An antibody Fv against an Endozoicomonas helix-turn-helix regulator

A glutamate on a helix, with an arginine about one turn away and hydrophobic side chains nearby, marked the site on this target, a helix-turn-helix transcriptional regulator from Endozoicomonas atrinae. All structures and outcomes here were computed, and none was measured in an assay.

Target sequence: MITVKGNKYELDCLQVTPRQAEFIILLAEGHSQRQIAAMNGVSYQAVTARLSVVKEKLQANNAVEIVAICFAEGWMRKIQEETHG

Starting Fv: VH: QVQLVQSGAEVKETGESLNISCKVSGNPDDGKYMSWVRQMPGNGLEWMGRILPSNNLINYRPSFQGHVTISADKSTSTAYLQWRSLKASDTAMYYCARSEEPDDDGDPDVYFFNIWGQGTMVTVSS VL: EIVMTQSPLTLPVTPGAPASISCRSSQSVVNDAGYNLLDWYLQKPGQSPQLLIYLASKRYSGVPDRFSGSGSGTDFTLKISRVEAEDVGVYYCMQTLFGHDFGQGTRLEIK

Folding the sequences together gives this model.
């Protein structure tokens, strides 16, 4: 099982691919879909298409519900700090 | 055009720390992943993990999670692979590879390694 | 983790003859969009690996057309229509759906 780690959250790829998980993490970290497109060098339509697959897979009505489901199922969590400077 | 230049060969002892680097030259789009691939002597290729420097998104192969740290410095276009305590079994050639999706018509799940570094040989004596 | 099994592990070939390498995955490498997420790489002696084929069948830029890939789901094949001396090396398949898993490699040799 692959776990994708962002700056604030991490997501276990149990129901979603690692690439789908990356977009979900960026949403959870407060980025708009247009920002996600710019950050990843893809079109806005590519981001919406990729998230539509996730919506159908998770039976979510919108991107907010995708993030909510990922937390509720225990797939996503806040990253715990391990290292001291 | 785009090239990956890795740090030089390392000879270390068990228990020592190590940081090896992979620098991107030619100023590429930083929206691309950088992967680390291990090749133990006489063996095949093994993906260790990857980082997307633009978003600081990191994926590890589970067997390497907790054993190595993958990081990047956007200001120097450099990715790093770090060990806190080397083991003899860490003796291997380490490659960095640029992970890309196909162009505009590519599926977002597709990552191939089209550009590879020259490799960094790490030798860990007991 | 997806186990990628290549066959044969060593492939001696007469120059000019065709070659065929099989790769089987322990589970489907087809994504939600129907793409087969499988690559082929060549590592020539003393060199870094180089990409040959992606998406099971698409040749990467600059790869000679004597290389072709086929297959779907869990069964994939790399073919070389006429082996040349420069094709010597180890060939790896790699799945890209859930992280990356390489096959154990097929060493192509000239007999």
């Amino acid at each position: 099982m692959i776990t994708v780690k962002g700056n604030k959250y991490e997501l276990d790829c149990l129901q979603v691919t690692p690439r789908q998980a990356e977009f979900i993490i960026l949403l959870a970290e407060g980025h708009s879909q247009r920002q996600i497109a710019a950050m990843n060098g893809v079109s806005y339509q590519a981001v919406t298409a990729r998230l539509s697959v996730v919506k159908e897979k998770l039976q979510a009505n919108n991107a907010v519900e995708i993030v909510a489901i990922c937390f509720a199922e225990g797939w996503m969590r806040k990253i715990q700090e391990e290292t001291h400077g | 055009q785009v090239q990956l230049v890795q740090s030089g060969a390392e000879v270390k002892e068990t228990g020592e720390s190590l940081n090896i680097s992979c620098k991107v030259s030619g100023n590429p789009d930083d929206g691309k992943y950088m992967s680390w691939v291990r090749q133990m002597p006489g063996n095949g290729l093994e993906w260790m993990g990857r980082i997307l420097p633009s978003n600081n998104l990191i994926n590890y192969r589970p067997s390497f999670q907790g054993h190595v740290t993958i990081s990047a410095d956007k200001s120097t276009s450099t990715a790093y692979l770090q060990w806190r305590s080397l083991k003899a079994s860490d003796t291997a050639m380490y490659y960095c590879a640029r992970s890309e999706e196909p162009d505009d018509d590519g599926d977002p799940d597709v990552y191939f390694f089209n550009i590879w570094g020259q490799g960094t040989m790490v030798t860990v004596s007991s | 983790e997806i186990v990628m099994t290549q066959s044969p592990l060593t492939l001696p070939v007469t120059p000019g003859a065709p070659a065929s390498i099989s790769c089987r995955s322990s589970q489907s490498v087809v994504n939600d969009a129907g793409y087969n997420l499988l690559d082929w790489y060549l590592q020539k002696p003393g060199q870094s690996p180089q990409l040959l084929i992606y998406l099971a069948s698409k040749r990467y830029s600059g790869v000679p057309d004597r290389f072709s890939g086929s297959g779907s789901g869990t069964d994939f094949t790399l073919k070389i229509s006429r082996v040349e001396a420069e094709d010597v090396g180890v060939y790896y398949c790699m799945q890209t759906l859930f992280g990356h898993d390489f096959g154990q490699g097929t060493r192509l040799e000239i007999k």

Heavy- and light-chain residues carry the prefixes H: and L:, while target residues have none; numbering runs sequentially along each chain. At the start, H:Y33 and H:R50 met that glutamate, E22. CDR-H2 lay against the N-terminal segment and L26, CDR-H3 faced R19 and R50, and the light chain touched T17, P18 and K57. Each variant was compared with the reference, the best design up to that point.

1. For this binder, H:E101V + H:D107Y was predicted to help binding. In CDR-H3, the valine gave up salt bridges to R19 and R50, while the tyrosine packed against A49, where the aspartate had made no lasting contact. H:D109 left T17 and paired with R50. New nonpolar contact and a replacement salt bridge may have outweighed the losses, though neither substitution was tested alone. This became the reference.

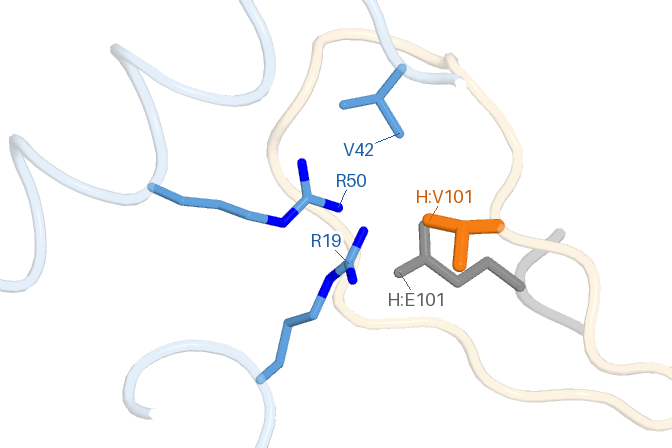
H:E101V near R19, V42 and R50, with the old side chain gray, the new one orange and target residues blue, as in all close-ups. Dashes in these pictures mark polar contacts in a single prediction; the text counts only contacts that most of the models share.

2. Predicted affinity following H:Y33P was essentially unchanged. The CDR-H1 tyrosine had packed against E22 and hydrogen-bonded to it; proline did neither, and H:Y107 also came off A49. The tyrosine's contacts were apparently dispensable. The reference stayed.

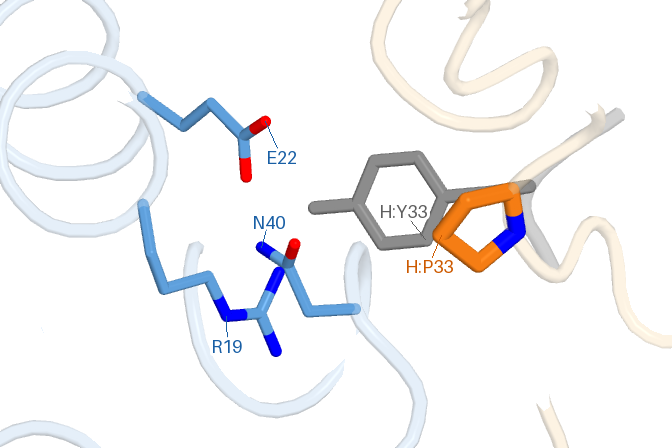
H:Y33P with R19, E22 and N40.

3. After H:Y33H, the modelled binder held the target more tightly than the reference did. Histidine kept both the hydrogen bond and the packing with E22, while H:Y107 lost A49. A smaller polar ring may sit more comfortably beside the carboxylate, but the contacts alone did not explain the gain. H:Y33H was carried forward.

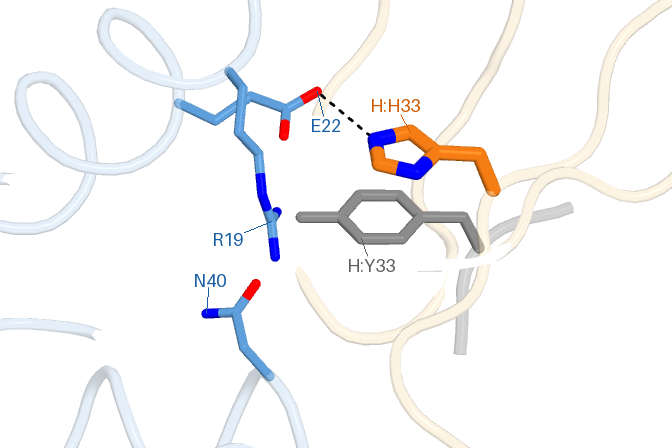
H:Y33H beside R19, E22 and N40.

4. H:R50D + H:Y111M was computed to be binding-neutral. The charge reversal in CDR-H2 traded a salt bridge to E22 for one to R19, leaving the new aspartate near the like-charged E22. Methionine lay against R19 as the CDR-H3 tyrosine had, H:H33 joined it there, and H:N59 lost I2. With opposite charges so close on the target, one pairing could probably stand in for the other. Neither substitution was kept.

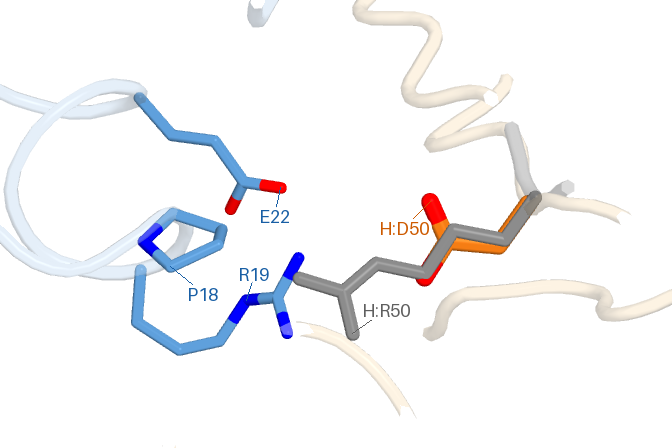
H:R50D with P18, R19 and E22.

5. Predicted affinity following H:N59R was far lower. The CDR-H2 asparagine had rested against I2 and V4, whereas the arginine variant could not be placed on the target with confidence. A long, charged side chain may not fit against this hydrophobic strand region, though there was no reliable structure to show it. The reference stood.

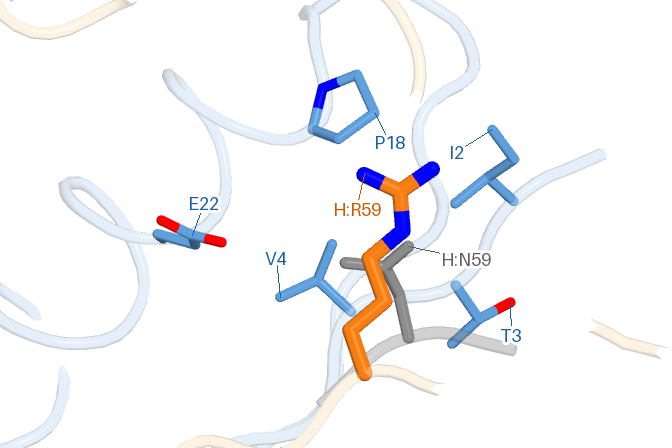
H:N59R with I2, T3, V4, P18 and E22.

6. After H:N55T, the binder was expected to hold on about as tightly as the reference. Threonine preserved this CDR-H2 position's packing against L26 and M39. The hydrogen bond to N40 disappeared and a backbone hydrogen bond to N7 appeared, plausibly an even exchange. The substitution was not adopted.

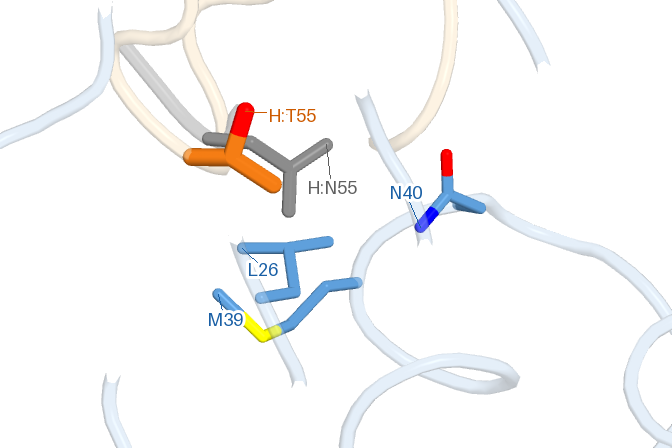
H:N55T near L26, M39 and N40.

7. In the prediction, H:D109Q hindered binding. The CDR-H3 aspartate had lain against R19 and formed a salt bridge with R50. Glutamine merely packed against R50, and a new contact between H:H33 and R19 did not compensate. This arginine-rich patch seemed to prefer a negative charge here, and the aspartate stayed.

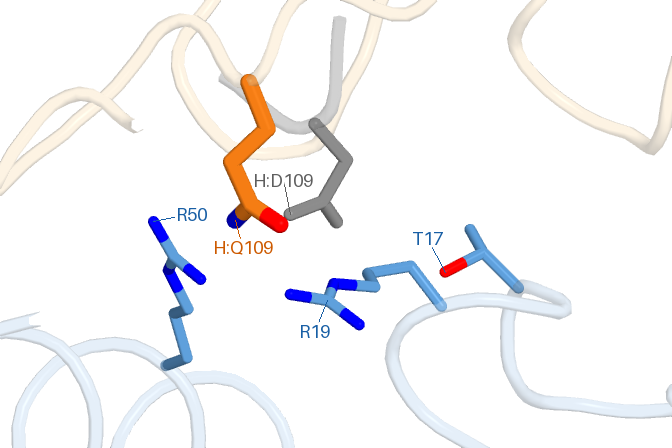
H:D109Q with T17, R19 and R50.

8. Computed affinity following H:N55G came out higher. Glycine lost the hydrogen bond to N40 and only grazed L26 and M39. However, H:S54 now packed against M39, and H:D103 reached V42 and the backbone of S43, while H:W47 left I2. Glycine permits backbone angles that asparagine and especially threonine adopt less readily, so the loop may have settled better. This became the reference.

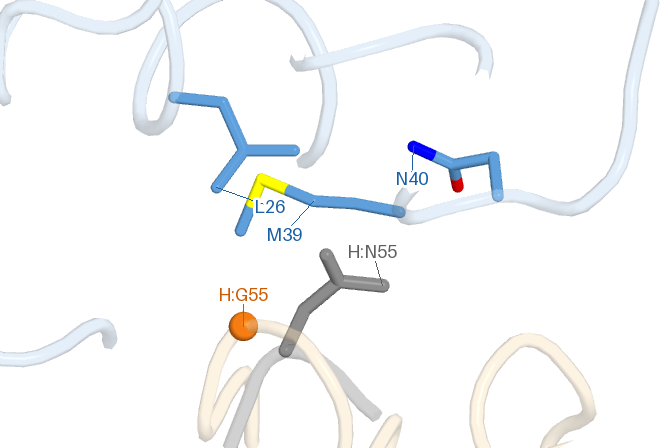
H:N55G near L26, M39 and N40.

9. After H:G31S + H:P108T, the binder was predicted to grip more tightly than the reference. The CDR-H1 serine packed against N40, which glycine had only brushed. Threonine made no stable contact, where proline had grazed R50. CDR-H3 changed partners: H:D104 bridged R19 and R50 and lay against V42, while H:D103 lost its contacts and H:D109 its salt bridge to R19. Removing proline may have freed the loop, but the two effects could not be separated. Both substitutions were carried forward.

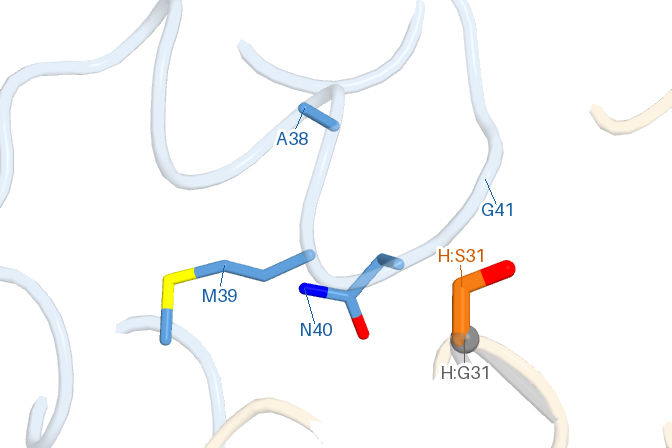
H:G31S with A38, M39, N40 and G41.

10. H:N59S + L:L97Q was binding-neutral in the model. Serine kept V4 but no longer reached I2, and the CDR-L3 glutamine lay against T17 as leucine had. The H:D104 bridge to R19 and the L:F98 contact with P18 also lapsed. Unlike arginine, a small residue was tolerated at H:59, consistent with limited room there. The reference was unchanged.

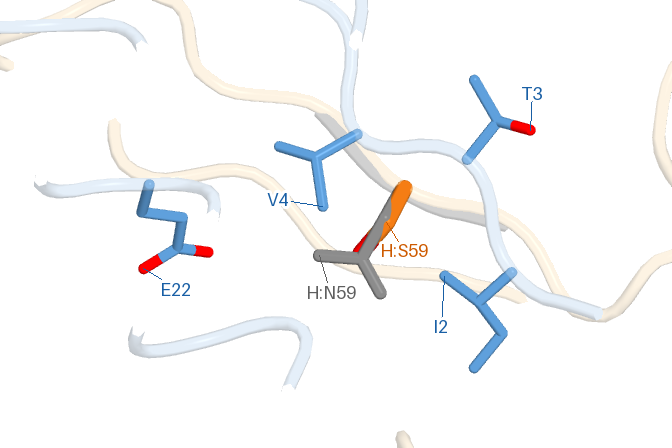
H:N59S with I2, T3, V4 and E22.

11. Predicted affinity following L:A33G + L:F98R stayed about level. Neither residue at L:33, in CDR-L1, engaged the target. In CDR-L3, arginine replaced phenylalanine's packing on T17 and P18 with hydrogen bonds to the backbone of C13 and V16, and L:L97 lost T17. The lost packing and the positive charge of nearby K57 may have offset those bonds. The pair was dropped.

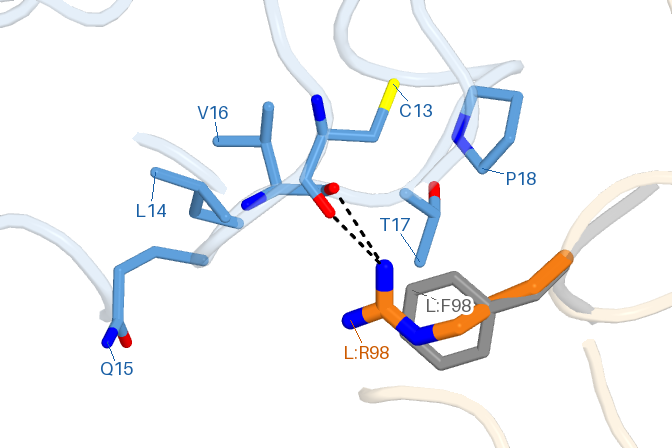
L:F98R alongside C13 through P18.

12. After H:D105G + H:T108S, the modelled hold was about as tight as the reference's. The aspartate had only skimmed A46 and A49; glycine hydrogen-bonded through its backbone to S43, and H:108 remained out of contact. H:V101, H:G106 and H:Y107 picked up V42, R50 and Q45, respectively, but H:D104 lost both arginines and V42. CDR-H3 seemed to have found an equivalent arrangement, which was not kept.

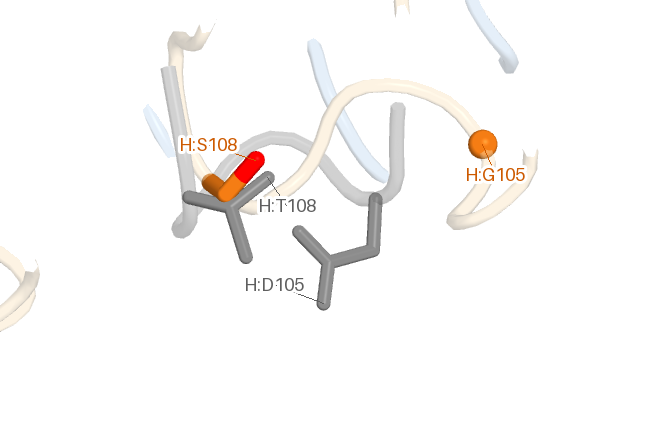
H:D105G + H:T108S, with the old binder laid onto the new pose and no target residue near enough to draw.

13. For this binder, L:T96S was predicted to be neutral. Neither side chain at this CDR-L3 position made a persistent contact, so removing a methyl group probably mattered little. Elsewhere, the H:T108 backbone gained a hydrogen bond to R50 and H:D104 lost its bridge to R19. The reference stayed.

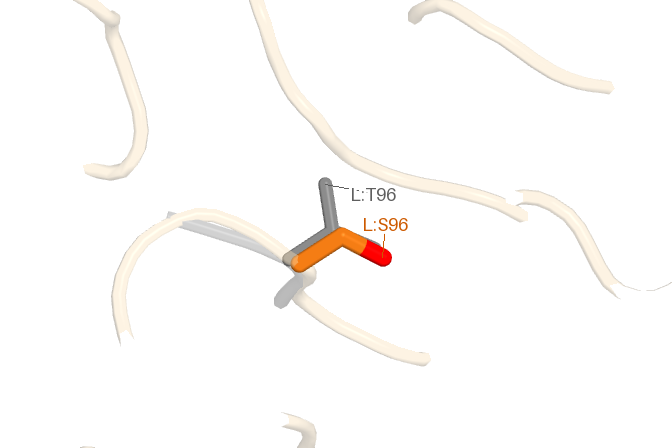
L:T96S, with no target residue close enough to be drawn.

14. Computed affinity following H:L57Y fell steeply. The CDR-H2 leucine had nestled against E22, I25 and L26. Tyrosine kept the latter two, reached G6 and hydrogen-bonded to E29, but left E22. H:H33 also lost its packing on E22, and the hydrogen bond to N7 passed from H:N56 to the H:G55 backbone. The larger ring probably displaced its neighbours despite making contacts of its own. Leucine was retained.

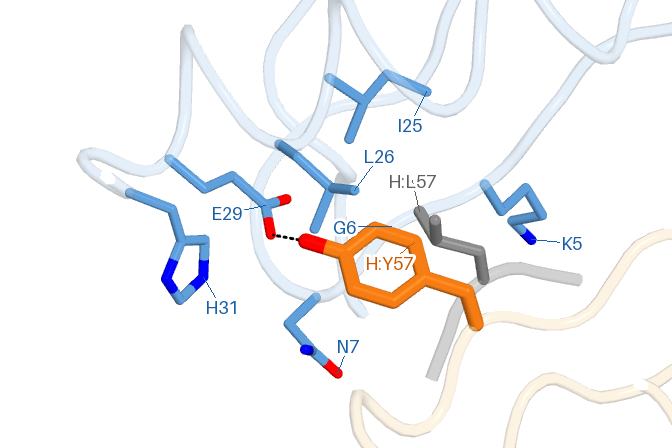
H:L57Y among K5, G6, N7, I25, L26, E29 and H31.

15. After H:T108S + L:F98R, the binder was expected to hold about as firmly as the reference. H:108 again had no steady partner. Arginine once more exchanged packing on T17 and P18 for backbone hydrogen bonds, now to C13, Q15 and V16, while sitting near K57. As in variant 11, the trade appeared even, and neither substitution was kept.

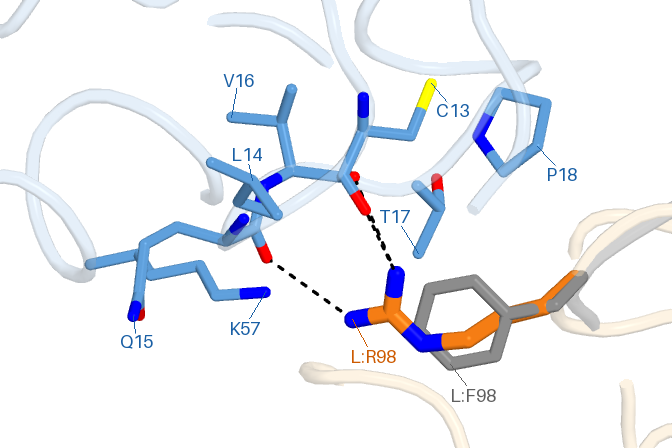
L:F98R with C13 through P18 and K57.

16. H:N56L + H:D109L was predicted to hinder binding severely. Leucine at H:56 could not make the asparagine's hydrogen bond to N7, which instead met the H:G55 backbone. Leucine at H:109 packed against V42 and R50 but gave up the salt bridge. H:N59 lost I2, and H:D104 lost R19 and V42. The missing charge likely contributed, as in variant 7, though the share of H:N56L remained unknown. The reference stood.

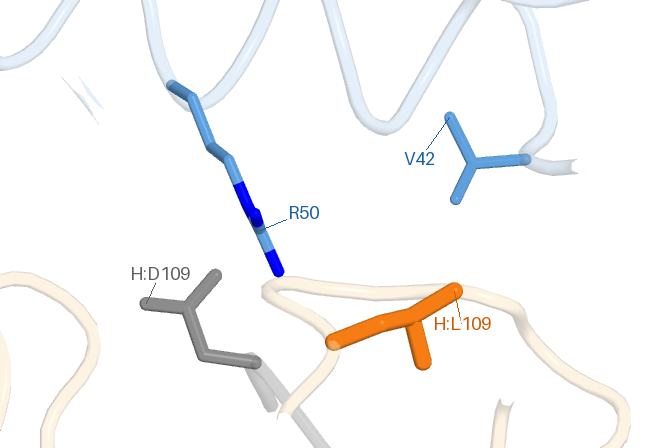
H:D109L near V42 and R50, with the old binder laid onto the new pose.

17. Predicted affinity following H:D105G alone was much the same. As in variant 12, the glycine backbone bonded to S43 while H:D104 released R19, V42 and R50; this time H:D109 added packing against R50. The gains and losses apparently balanced, and the substitution was not adopted.

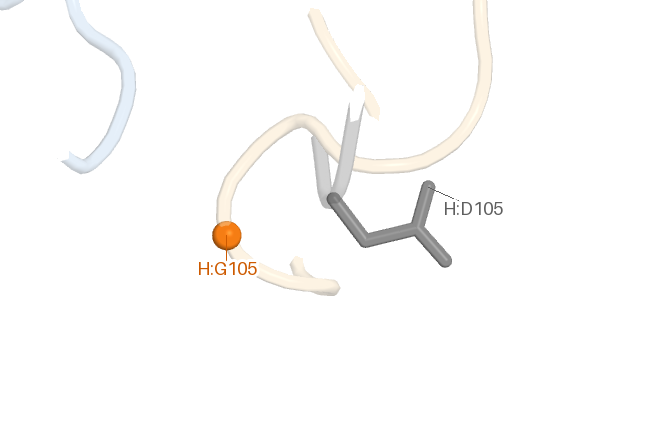
H:D105G, with the old binder laid onto the new pose and no target residue within drawing range.

The best design was variant 9, carrying H:G31S + H:Y33H + H:N55G + H:E101V + H:D107Y + H:P108T. Its predicted binding was far better than the start's, and its interface was modelled with confidence.

Final Fv: VH: QVQLVQSGAEVKETGESLNISCKVSGNPDDSKHMSWVRQMPGNGLEWMGRILPSGNLINYRPSFQGHVTISADKSTSTAYLQWRSLKASDTAMYYCARSEVPDDDGYTDVYFFNIWGQGTMVTVSS VL: EIVMTQSPLTLPVTPGAPASISCRSSQSVVNDAGYNLLDWYLQKPGQSPQLLIYLASKRYSGVPDRFSGSGSGTDFTLKISRVEAEDVGVYYCMQTLFGHDFGQGTRLEIK

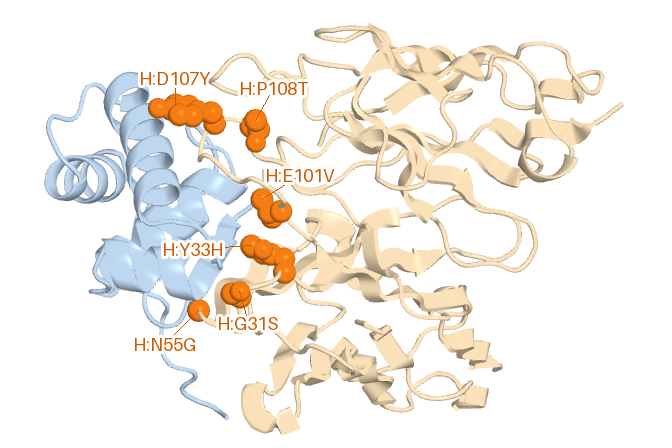
The final complex, with the target pale blue, the binder pale orange and side chains that differ from the start as orange spheres.

The predictions favored a close-fitting CDR-H2: leucine at H:57 against E22, I25 and L26, a small residue at H:59 against V4, and glycine at H:55, with H:N56 bonding to N7 and the H:I58 backbone to K5. At E22 they preferred histidine at H:33, accompanied by H:R50. Opposite R19 and R50 they favored an acidic CDR-H3, particularly aspartate at H:109, whereas the bridges from H:101 and H:104 proved replaceable. H:S31 on N40 and H:Y107 on A49 and V53 arrived only in paired substitutions, so their own worth was uncertain. The light chain supplied an untested salt bridge from L:D32 to K57 and tolerated polar replacements near T17. The predictions argued against added bulk at H:57 or H:59, and against removing the charge at H:109.